# Mutations in a minibinder against an Azospirillum phage tail assembly protein

The target is a phage tail assembly protein from Azospirillum, or possibly one domain of it.

Target sequence: MDNETQTQPDELVIELRKPVELTGKVYPELRLREPTCGEVAAAQKAGGGMVADIILVSLVSGVPKPAVEKIGYRDAKQAVDYLAGFM

Starting binder sequence: SKESINNDEIIDLYMKLQDKIEEKEKQGDKEEKEILIELLTKLHKAAVAGDYEALSKLVKVAEKVIKKD

Predicted structure:
């Protein structure tokens, strides 16, 4: 069993199944890349588990946290799994 | 590598702006929430682009907005 190596694209664009709207702005996708150590630290300091995951997605994508919180779980899990692959 | 600017100060401002956005959404203050979202978006874009001049201005605006109510 070999779990140590995963091939990760440098950027992942996730097209949301249900685009999210916040204050008249529509977020149709998430653009993700490898987070910096500072971003990971800030997300983990703010909370654990899903809270930290949502914050990290927000920091990396630039999508406001309230909008990220509205993303369907299937898409959110894809984003979280991609980011977790760097850690 | 010199890809983007996202130091501790920028991250801290981003996090505080997000807290403010949530607060305004809860209060139903639509106009203030729109202003904060635009500021957050500009801050992120400037950081990604490595635009030091834009970041300097946006940091000042963000600090004022965060300290104000």
């Amino acid at each position: 069993m070999d779990n140590e190596t995963q091939t990760q694209p440098d950027e992942l664009v996730i097209e949301l199944r249900k685009p999210v709207e916040l204050t008249g702005k529509v977020y149709p996708e998430l653009r993700l890349r490898e987070p910096t150590c500072g971003e990971v630290a800030a997300a983990q300091k703010a909370g654990g588990g899903m809270v930290a995951d949502i914050i990290l997605v927000s920091l990396v994508s630039g999508v406001p946290k309230p909008a990220v919180e509205k993303i369907g779980y299937r898409d959110a899990k894809q984003a979280v799994d991609y980011l977790a692959g760097f850690m | 590598s010199k890809e983007s600017i996202n130091n501790d100060e920028i991250i801290d401002l981003y996090m505080k702006l997000q807290d403010k956005i949530e607060e305004k959404e809860k209060q139903g203050d639509k106009e203030e929430k729109e202003i904060l979202i635009e500021l957050l978006t500009k801050l992120h874009k400037a950081a990604v682009a490595g635009d030091y001049e834009a970041l300097s201005k946006l940091v000042k605006v963000a600090e004022k907005v965060i300290k104000k109510d």

All structures and binding effects described here are predicted by computation, and none has been measured.

## 1. Binder positions 18 and 40

The starting design, the first parent, receives arginine in place of Gln18 and glutamine in place of Leu40. Gln18, on helix 1, hydrogen-bonds to the target's Ser58 and Lys65 backbone, while Leu40, on helix 2, rests against target Pro64. The modelled interaction gets weaker, so the parent stays. The mutant cannot be placed reliably on the target; crowding by arginine or loss of a nonpolar contact could be responsible.

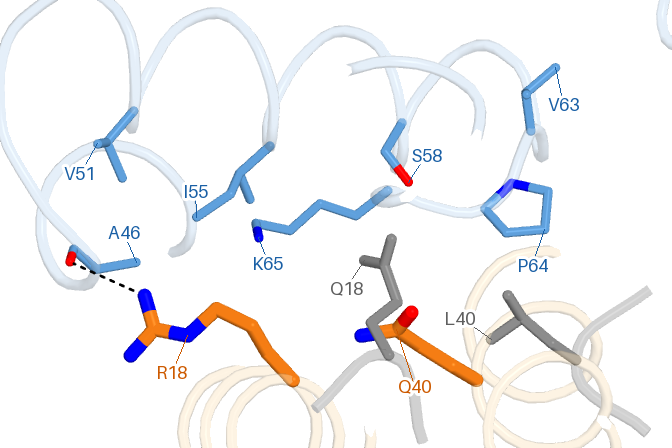
Arginine in place of Gln18 and glutamine in place of Leu40 (old side chains gray, new orange), with target Ser58, Pro64 and Lys65 (blue). Dashes in these pictures mark polar contacts in a single prediction; the text goes by what most predictions agree on, which may be fewer bonds.

## 2. Binder position 44

This mutant has methionine in place of His44, a helix 2 residue lying against target Ser61 and Gly62. Predicted binding is essentially unchanged, and histidine is retained. The mutant's binding geometry is uncertain, so its contacts offer no explanation.

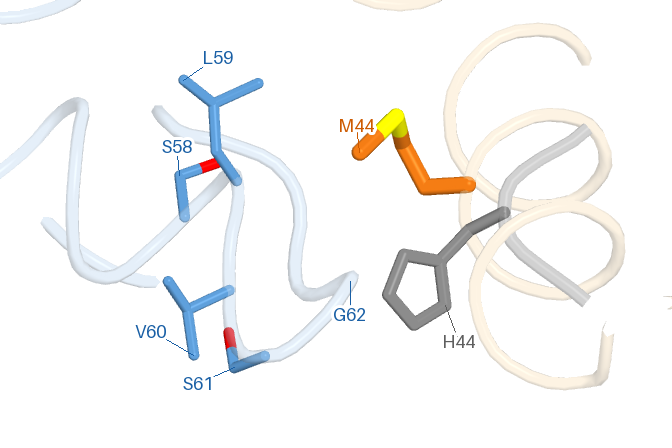
Methionine in place of His44, beside target Ser58 through Gly62.

## 3. Binder position 48

Helix 2 takes glutamate in place of Val48, which has no consistent contact with the target. The mutation is predicted to boost binding, and the mutant becomes the parent. Glu48 forms a salt bridge with target Arg33, which probably outweighs both its proximity to the like-charged target Glu39 and a lost contact between binder Ile37 and target Lys25.

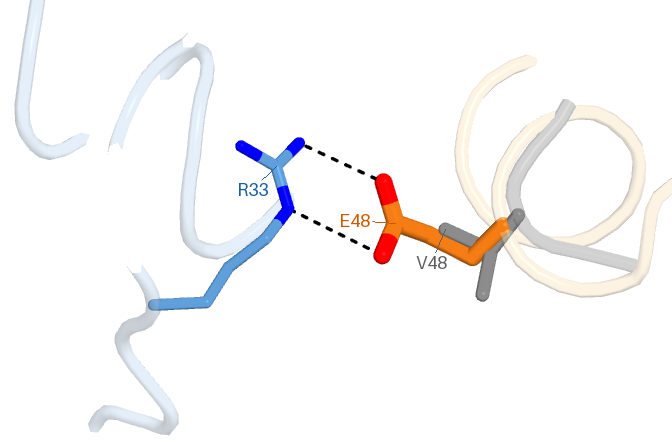
Glutamate in place of Val48, with target Arg33.

## 4. Binder positions 22 and 48

The mutations are glutamine in place of Glu22, on helix 1, and methionine in place of Glu48. These glutamates form salt bridges with target Lys65 and Arg33, respectively. The modelled interaction gets much weaker, and the parent stands. No dependable complex emerges, but neither neutral replacement can form a salt bridge, a likely reason for the decline.

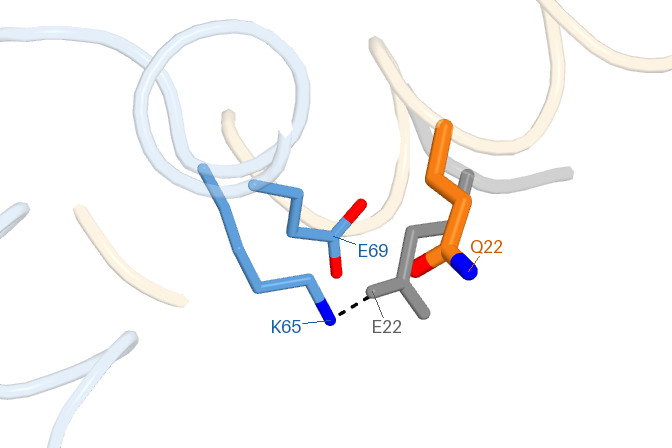
Glutamine in place of Glu22, with target Lys65 and Glu69.

## 5. Binder position 11

Helix 1 carries leucine in place of Ile11, which sits against target Gly38 and Glu39. This is predicted to diminish binding, and isoleucine is kept. Leucine preserves both contacts and also reaches target Leu59, so the contacts do not explain the loss; isoleucine's branching may simply fit better.

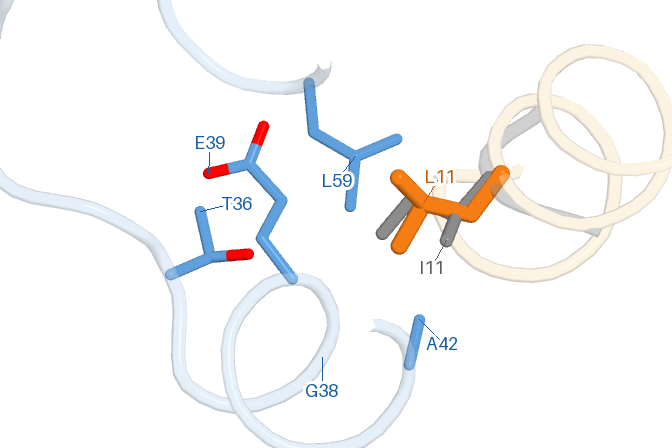
Leucine in place of Ile11, with target Gly38, Glu39 and Leu59.

## 6. Binder positions 34 and 37

Helix 2 receives alanine in place of Glu34 and valine in place of Ile37. The old residues touch target Thr23 and Leu22, respectively. The modelled interaction gets stronger, and both mutations are carried forward. Ala34 still meets target Thr23, Val37 lies against target Thr23 and Pro64, and binder Glu38 gains a salt bridge to target Lys25. Smaller side chains may let the helix settle better, though neither mutation can be credited alone.

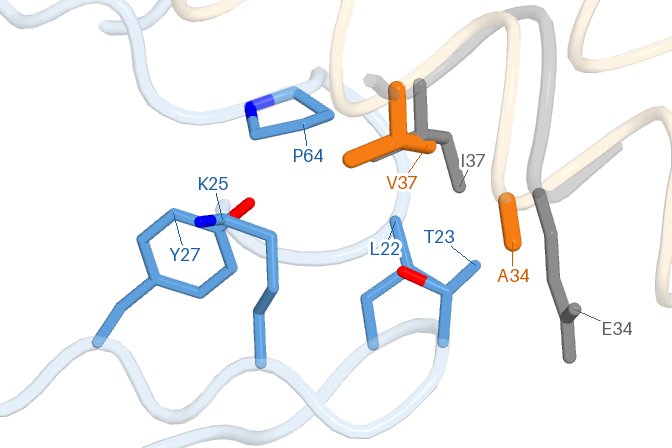
Alanine in place of Glu34 and valine in place of Ile37, with target Leu22, Thr23, Lys25 and Pro64.

## 7. Binder positions 25 and 38

This mutant combines alanine in place of Glu25, which grazes target Pro66 from helix 1, with aspartate in place of Glu38, the helix 2 partner of target Lys25. The modelled interaction holds about level, leaving the parent in place. Ala25 makes no lasting contact, while Asp38 touches target Lys25 and keeps the salt bridge, so little appears to be lost.

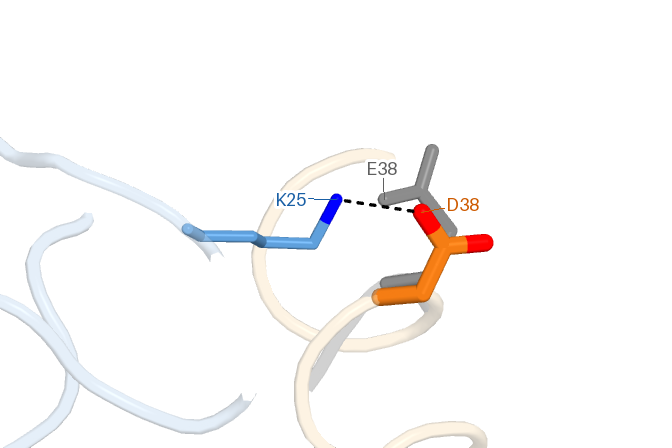
Aspartate in place of Glu38, with target Lys25.

## 8. Binder positions 18 and 38

Tyrosine appears in place of both Gln18, which hydrogen-bonds to target Ser58 and Lys65, and Glu38, which pairs with target Lys25. Together they are predicted to diminish binding sharply, and neither is kept. The mutant's placement is unreliable. A bulky ring may not fit the glutamine's polar site, and tyrosine cannot replace the glutamate's charge.

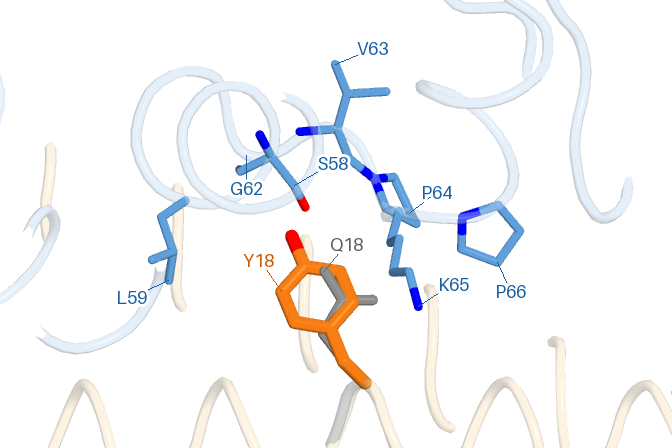
Tyrosine in place of Gln18, overlaid on the parent's pose, with target Ser58, Pro64 and Lys65.

## 9. Binder positions 14 and 44

Phenylalanine goes in place of both Tyr14 and His44. Tyr14, on helix 1, hydrogen-bonds to target Ser58, and in this parent His44 bonds to the backbone of target Leu59, Val60 and Gly62. The modelled interaction gets far weaker, so the parent remains. Both new rings still contact this stretch but make no hydrogen bonds, and binder Glu48 loses its salt bridge. Aromatic packing alone is apparently insufficient at one or both positions.

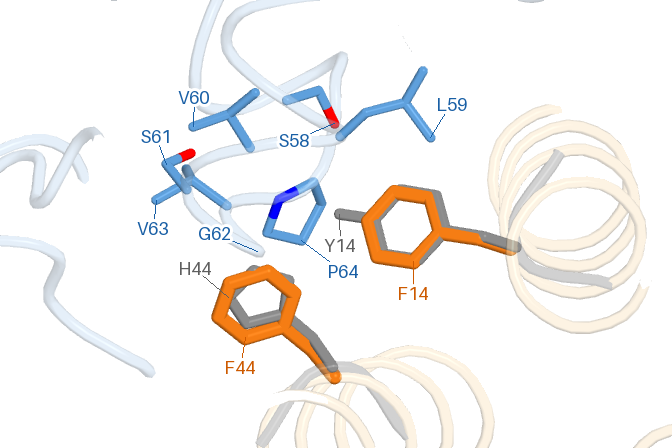
Phenylalanine in place of Tyr14 and His44, along target Ser58 through Pro64.

## 10. Binder positions 11 and 18

The mutant has serine in place of Ile11, which covers target Gly38 and Glu39, and tyrosine in place of Gln18, which bonds to target Ser58 and Lys65. The pair is predicted to diminish binding greatly and is dropped. The new contacts cannot be assigned with confidence. Tyr18, shared with mutant 8, is a plausible cause, but so is serine's lack of nonpolar bulk.

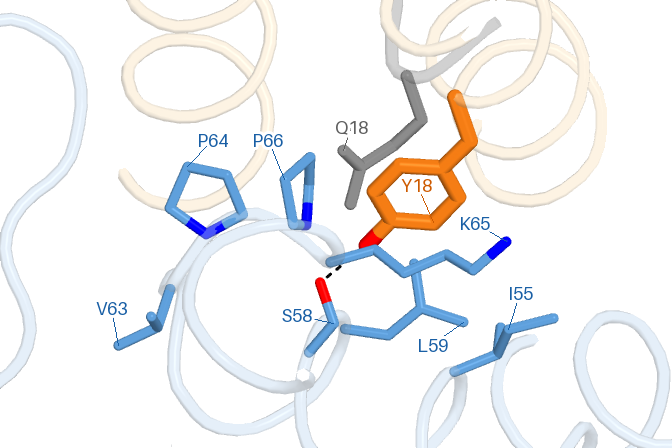
Tyrosine in place of Gln18, with target Ile55, Ser58 and Lys65.

## 11. Binder position 11

The sole mutation is histidine in place of Ile11, the neighbor of target Gly38 and Glu39. The modelled interaction gets much weaker, and isoleucine stays. No well-defined binding mode results; a flat, polar ring probably suits this spot poorly, since even leucine is unfavorable.

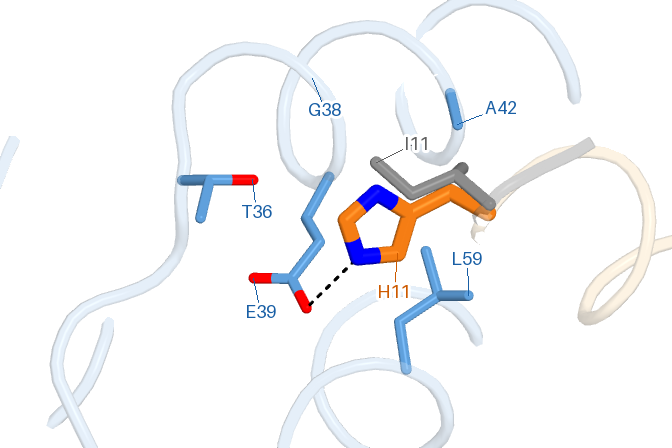
Histidine in place of Ile11, with target Gly38, Glu39 and Ala42.

## 12. Binder position 33

Helix 2 takes alanine in place of Lys33, which leans on target Thr23. The change is predicted to boost binding and passes into the parent. Ala33 only brushes that threonine, binder Glu25 gains contact with target Leu22, and binder Glu38 loses its salt bridge. The contacts give no clear explanation, although removing a long side chain may ease the fit against this target loop.

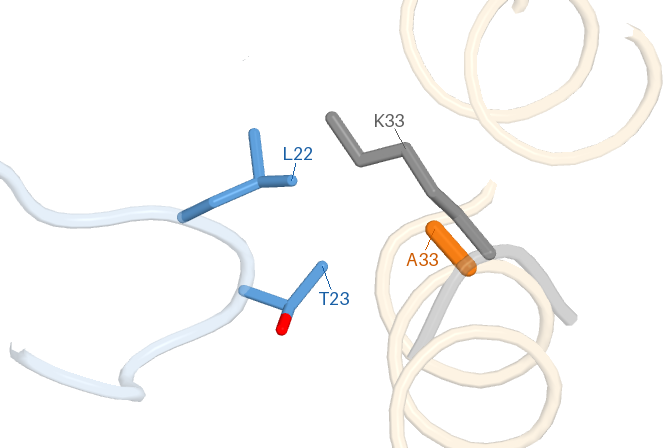
Alanine in place of Lys33, with target Leu22 and Thr23.

## 13. Binder positions 15 and 22

Helix 1 receives phenylalanine in place of Met15, which lies on target Ile55 and Leu59, and aspartate in place of Glu22, which pairs with target Lys65. The modelled interaction gets far weaker, and both are discarded. Phe15 touches target Ala42 and Ile55 but not Leu59, while Asp22 loses the salt bridge and remains near the like-charged target Glu69. Either a poorly fitting ring or the shorter acid could contribute.

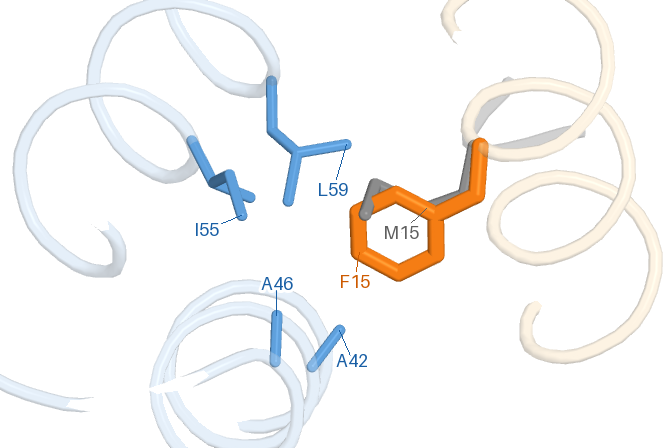
Phenylalanine in place of Met15, with target Ala42, Ile55 and Leu59.

## 14. Binder positions 33 and 40

This mutant has lysine in place of Ala33, which skims target Thr23, and proline in place of Leu40, which contacts target Pro64. The combination is predicted to diminish binding severely, so the parent is unchanged. Lys33 finds no stable partner, and Pro40 scarcely reaches target Gly62. Among other shifts, binder Tyr14 gains hydrogen bonds, but binder Val37 leaves target Pro64 and His44 loses its bond to target Gly62. Proline probably distorts helix 2, adding to the cost of undoing mutant 12.

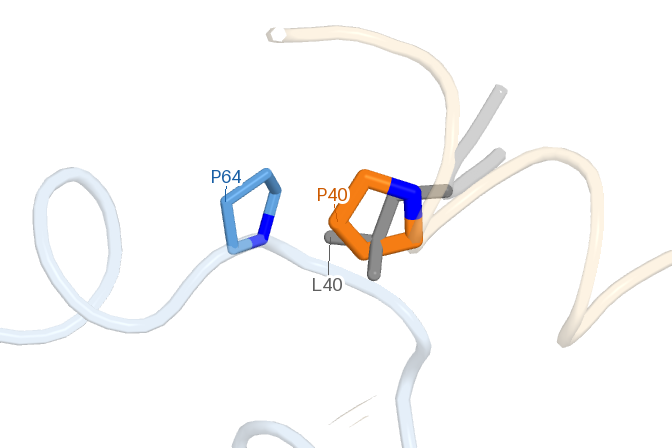
Proline in place of Leu40, with target Pro64.

## 15. Binder positions 9 and 18

Helix 1 carries arginine in place of Glu9, which has no regular target contact, and asparagine in place of Gln18, which bonds to target Ser58 and Lys65 and touches Pro64. The modelled interaction gets stronger, making this mutant the parent. Arg9 also lacks a partner. Asn18 gives up the proline contact but keeps the hydrogen bonds, and binder Tyr14 gains one to target Ser58. The shorter amide may allow a snugger fit, though the charge reversal could also matter.

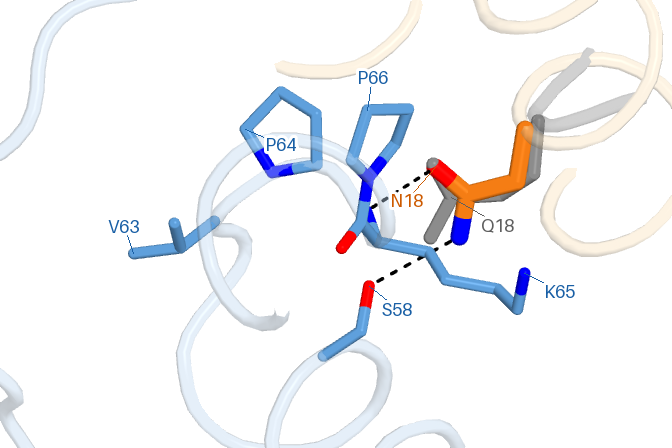
Asparagine in place of Gln18, with target Ser58, Pro64 and Lys65.

## 16. Binder positions 41 and 67

The mutations are glycine in place of Thr41, which grazes target Lys25 from helix 2, and alanine in place of Lys67, which lies outside the interface on helix 3. Predicted binding hardly moves, and neither is adopted. Neither new residue steadily engages the target, suggesting that both positions are peripheral.

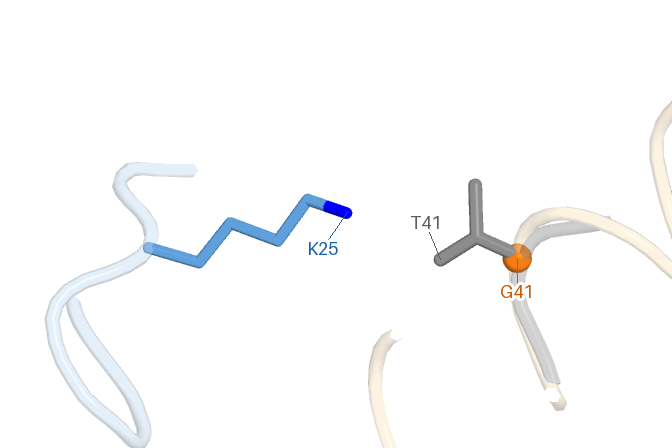
Glycine in place of Thr41, with target Lys25.

## 17. Binder positions 7 and 25

Helix 1 has aspartate in place of both Asn7, which lacks a target partner, and Glu25, which touches target Leu22. The modelled interaction is about as strong as before, and the parent is retained. Asp7 stays unengaged and Asp25 makes only faint contact with the leucine, which implies that this contact contributes little.

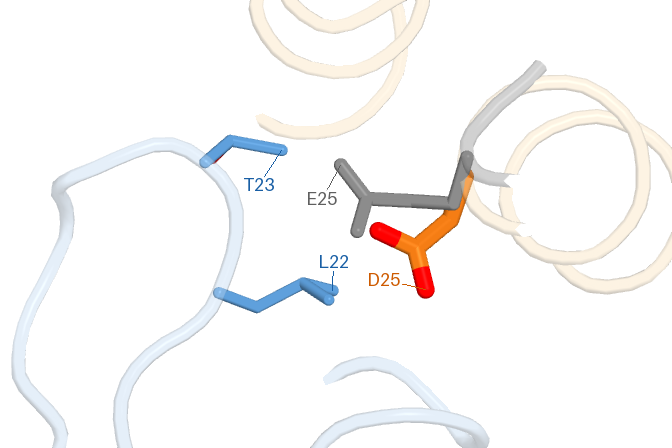
Aspartate in place of Glu25, with target Leu22 and Thr23.

## 18. Binder positions 22 and 44

This mutant pairs aspartate in place of Glu22, the partner of target Lys65, with tyrosine in place of His44, which bonds to the backbone of target Leu59, Val60 and Gly62. Predicted binding is roughly unchanged, so the parent stands. Asp22 loses the salt bridge, and Tyr44 keeps the packing but only the bond to Val60. Binder Asp19 now pairs with target Lys65, binder Glu48 rests against target Arg33, and binder Met15 shifts from target Leu59 to Ala42. These rearrangements may offset the losses.

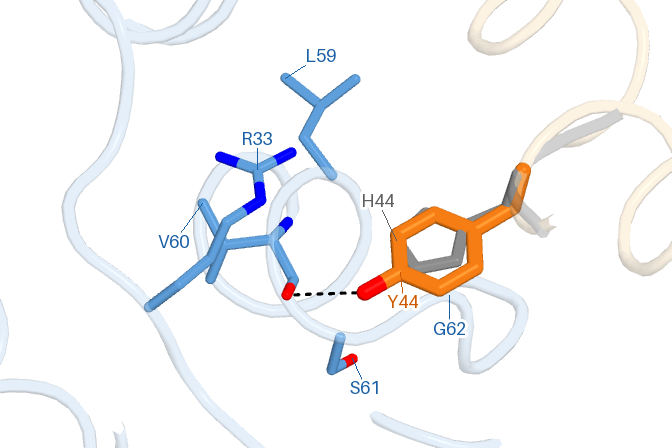
Tyrosine in place of His44, with target Arg33 and Leu59 through Gly62.

## The final design and what the predictions favor

Mutant 15 is the best design overall, with a modelled interaction far stronger than that of the starting binder. It carries Arg9, Asn18, Ala33, Ala34, Val37 and Glu48.

Final binder sequence: SKESINNDRIIDLYMKLNDKIEEKEKQGDKEEAAILVELLTKLHKAAEAGDYEALSKLVKVAEKVIKKD

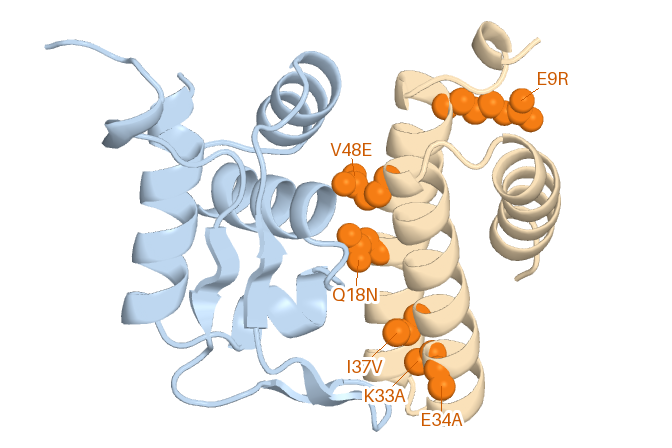
The final complex, with the target pale blue, the binder pale orange and side chains that differ from the start as orange spheres.

The predictions favor a binder that hydrogen-bonds to the target between Ser58 and Lys65, largely through the target's backbone. Binder Tyr14, Asn18 and His44 do this, suggesting a hydroxyl-bearing ring at 14 and a compact amide at 18. Position 44 is more permissive, with methionine about neutral and tyrosine tolerated alongside Asp22.

Around this center, the models prefer nonpolar side chains: binder Ile11 against target Gly38 and Glu39, flexible Met15 against target Ile55 and Leu59, and Leu40 against target Pro64. Small residues at binder positions 33, 34 and 37 suit the loop at target Thr23. Glutamate at 48 complements target Arg33, and target Lys65 appears to want an acidic partner, supplied by binder Glu22 or possibly Asp19.

The predictions disfavor leucine and especially histidine at binder position 11. On the less direct evidence of double mutants, they also argue against serine at 11, phenylalanine at 15 or at both 14 and 44, arginine or tyrosine at 18, glutamine or proline at 40, and removing the charges at 22 and 48 together.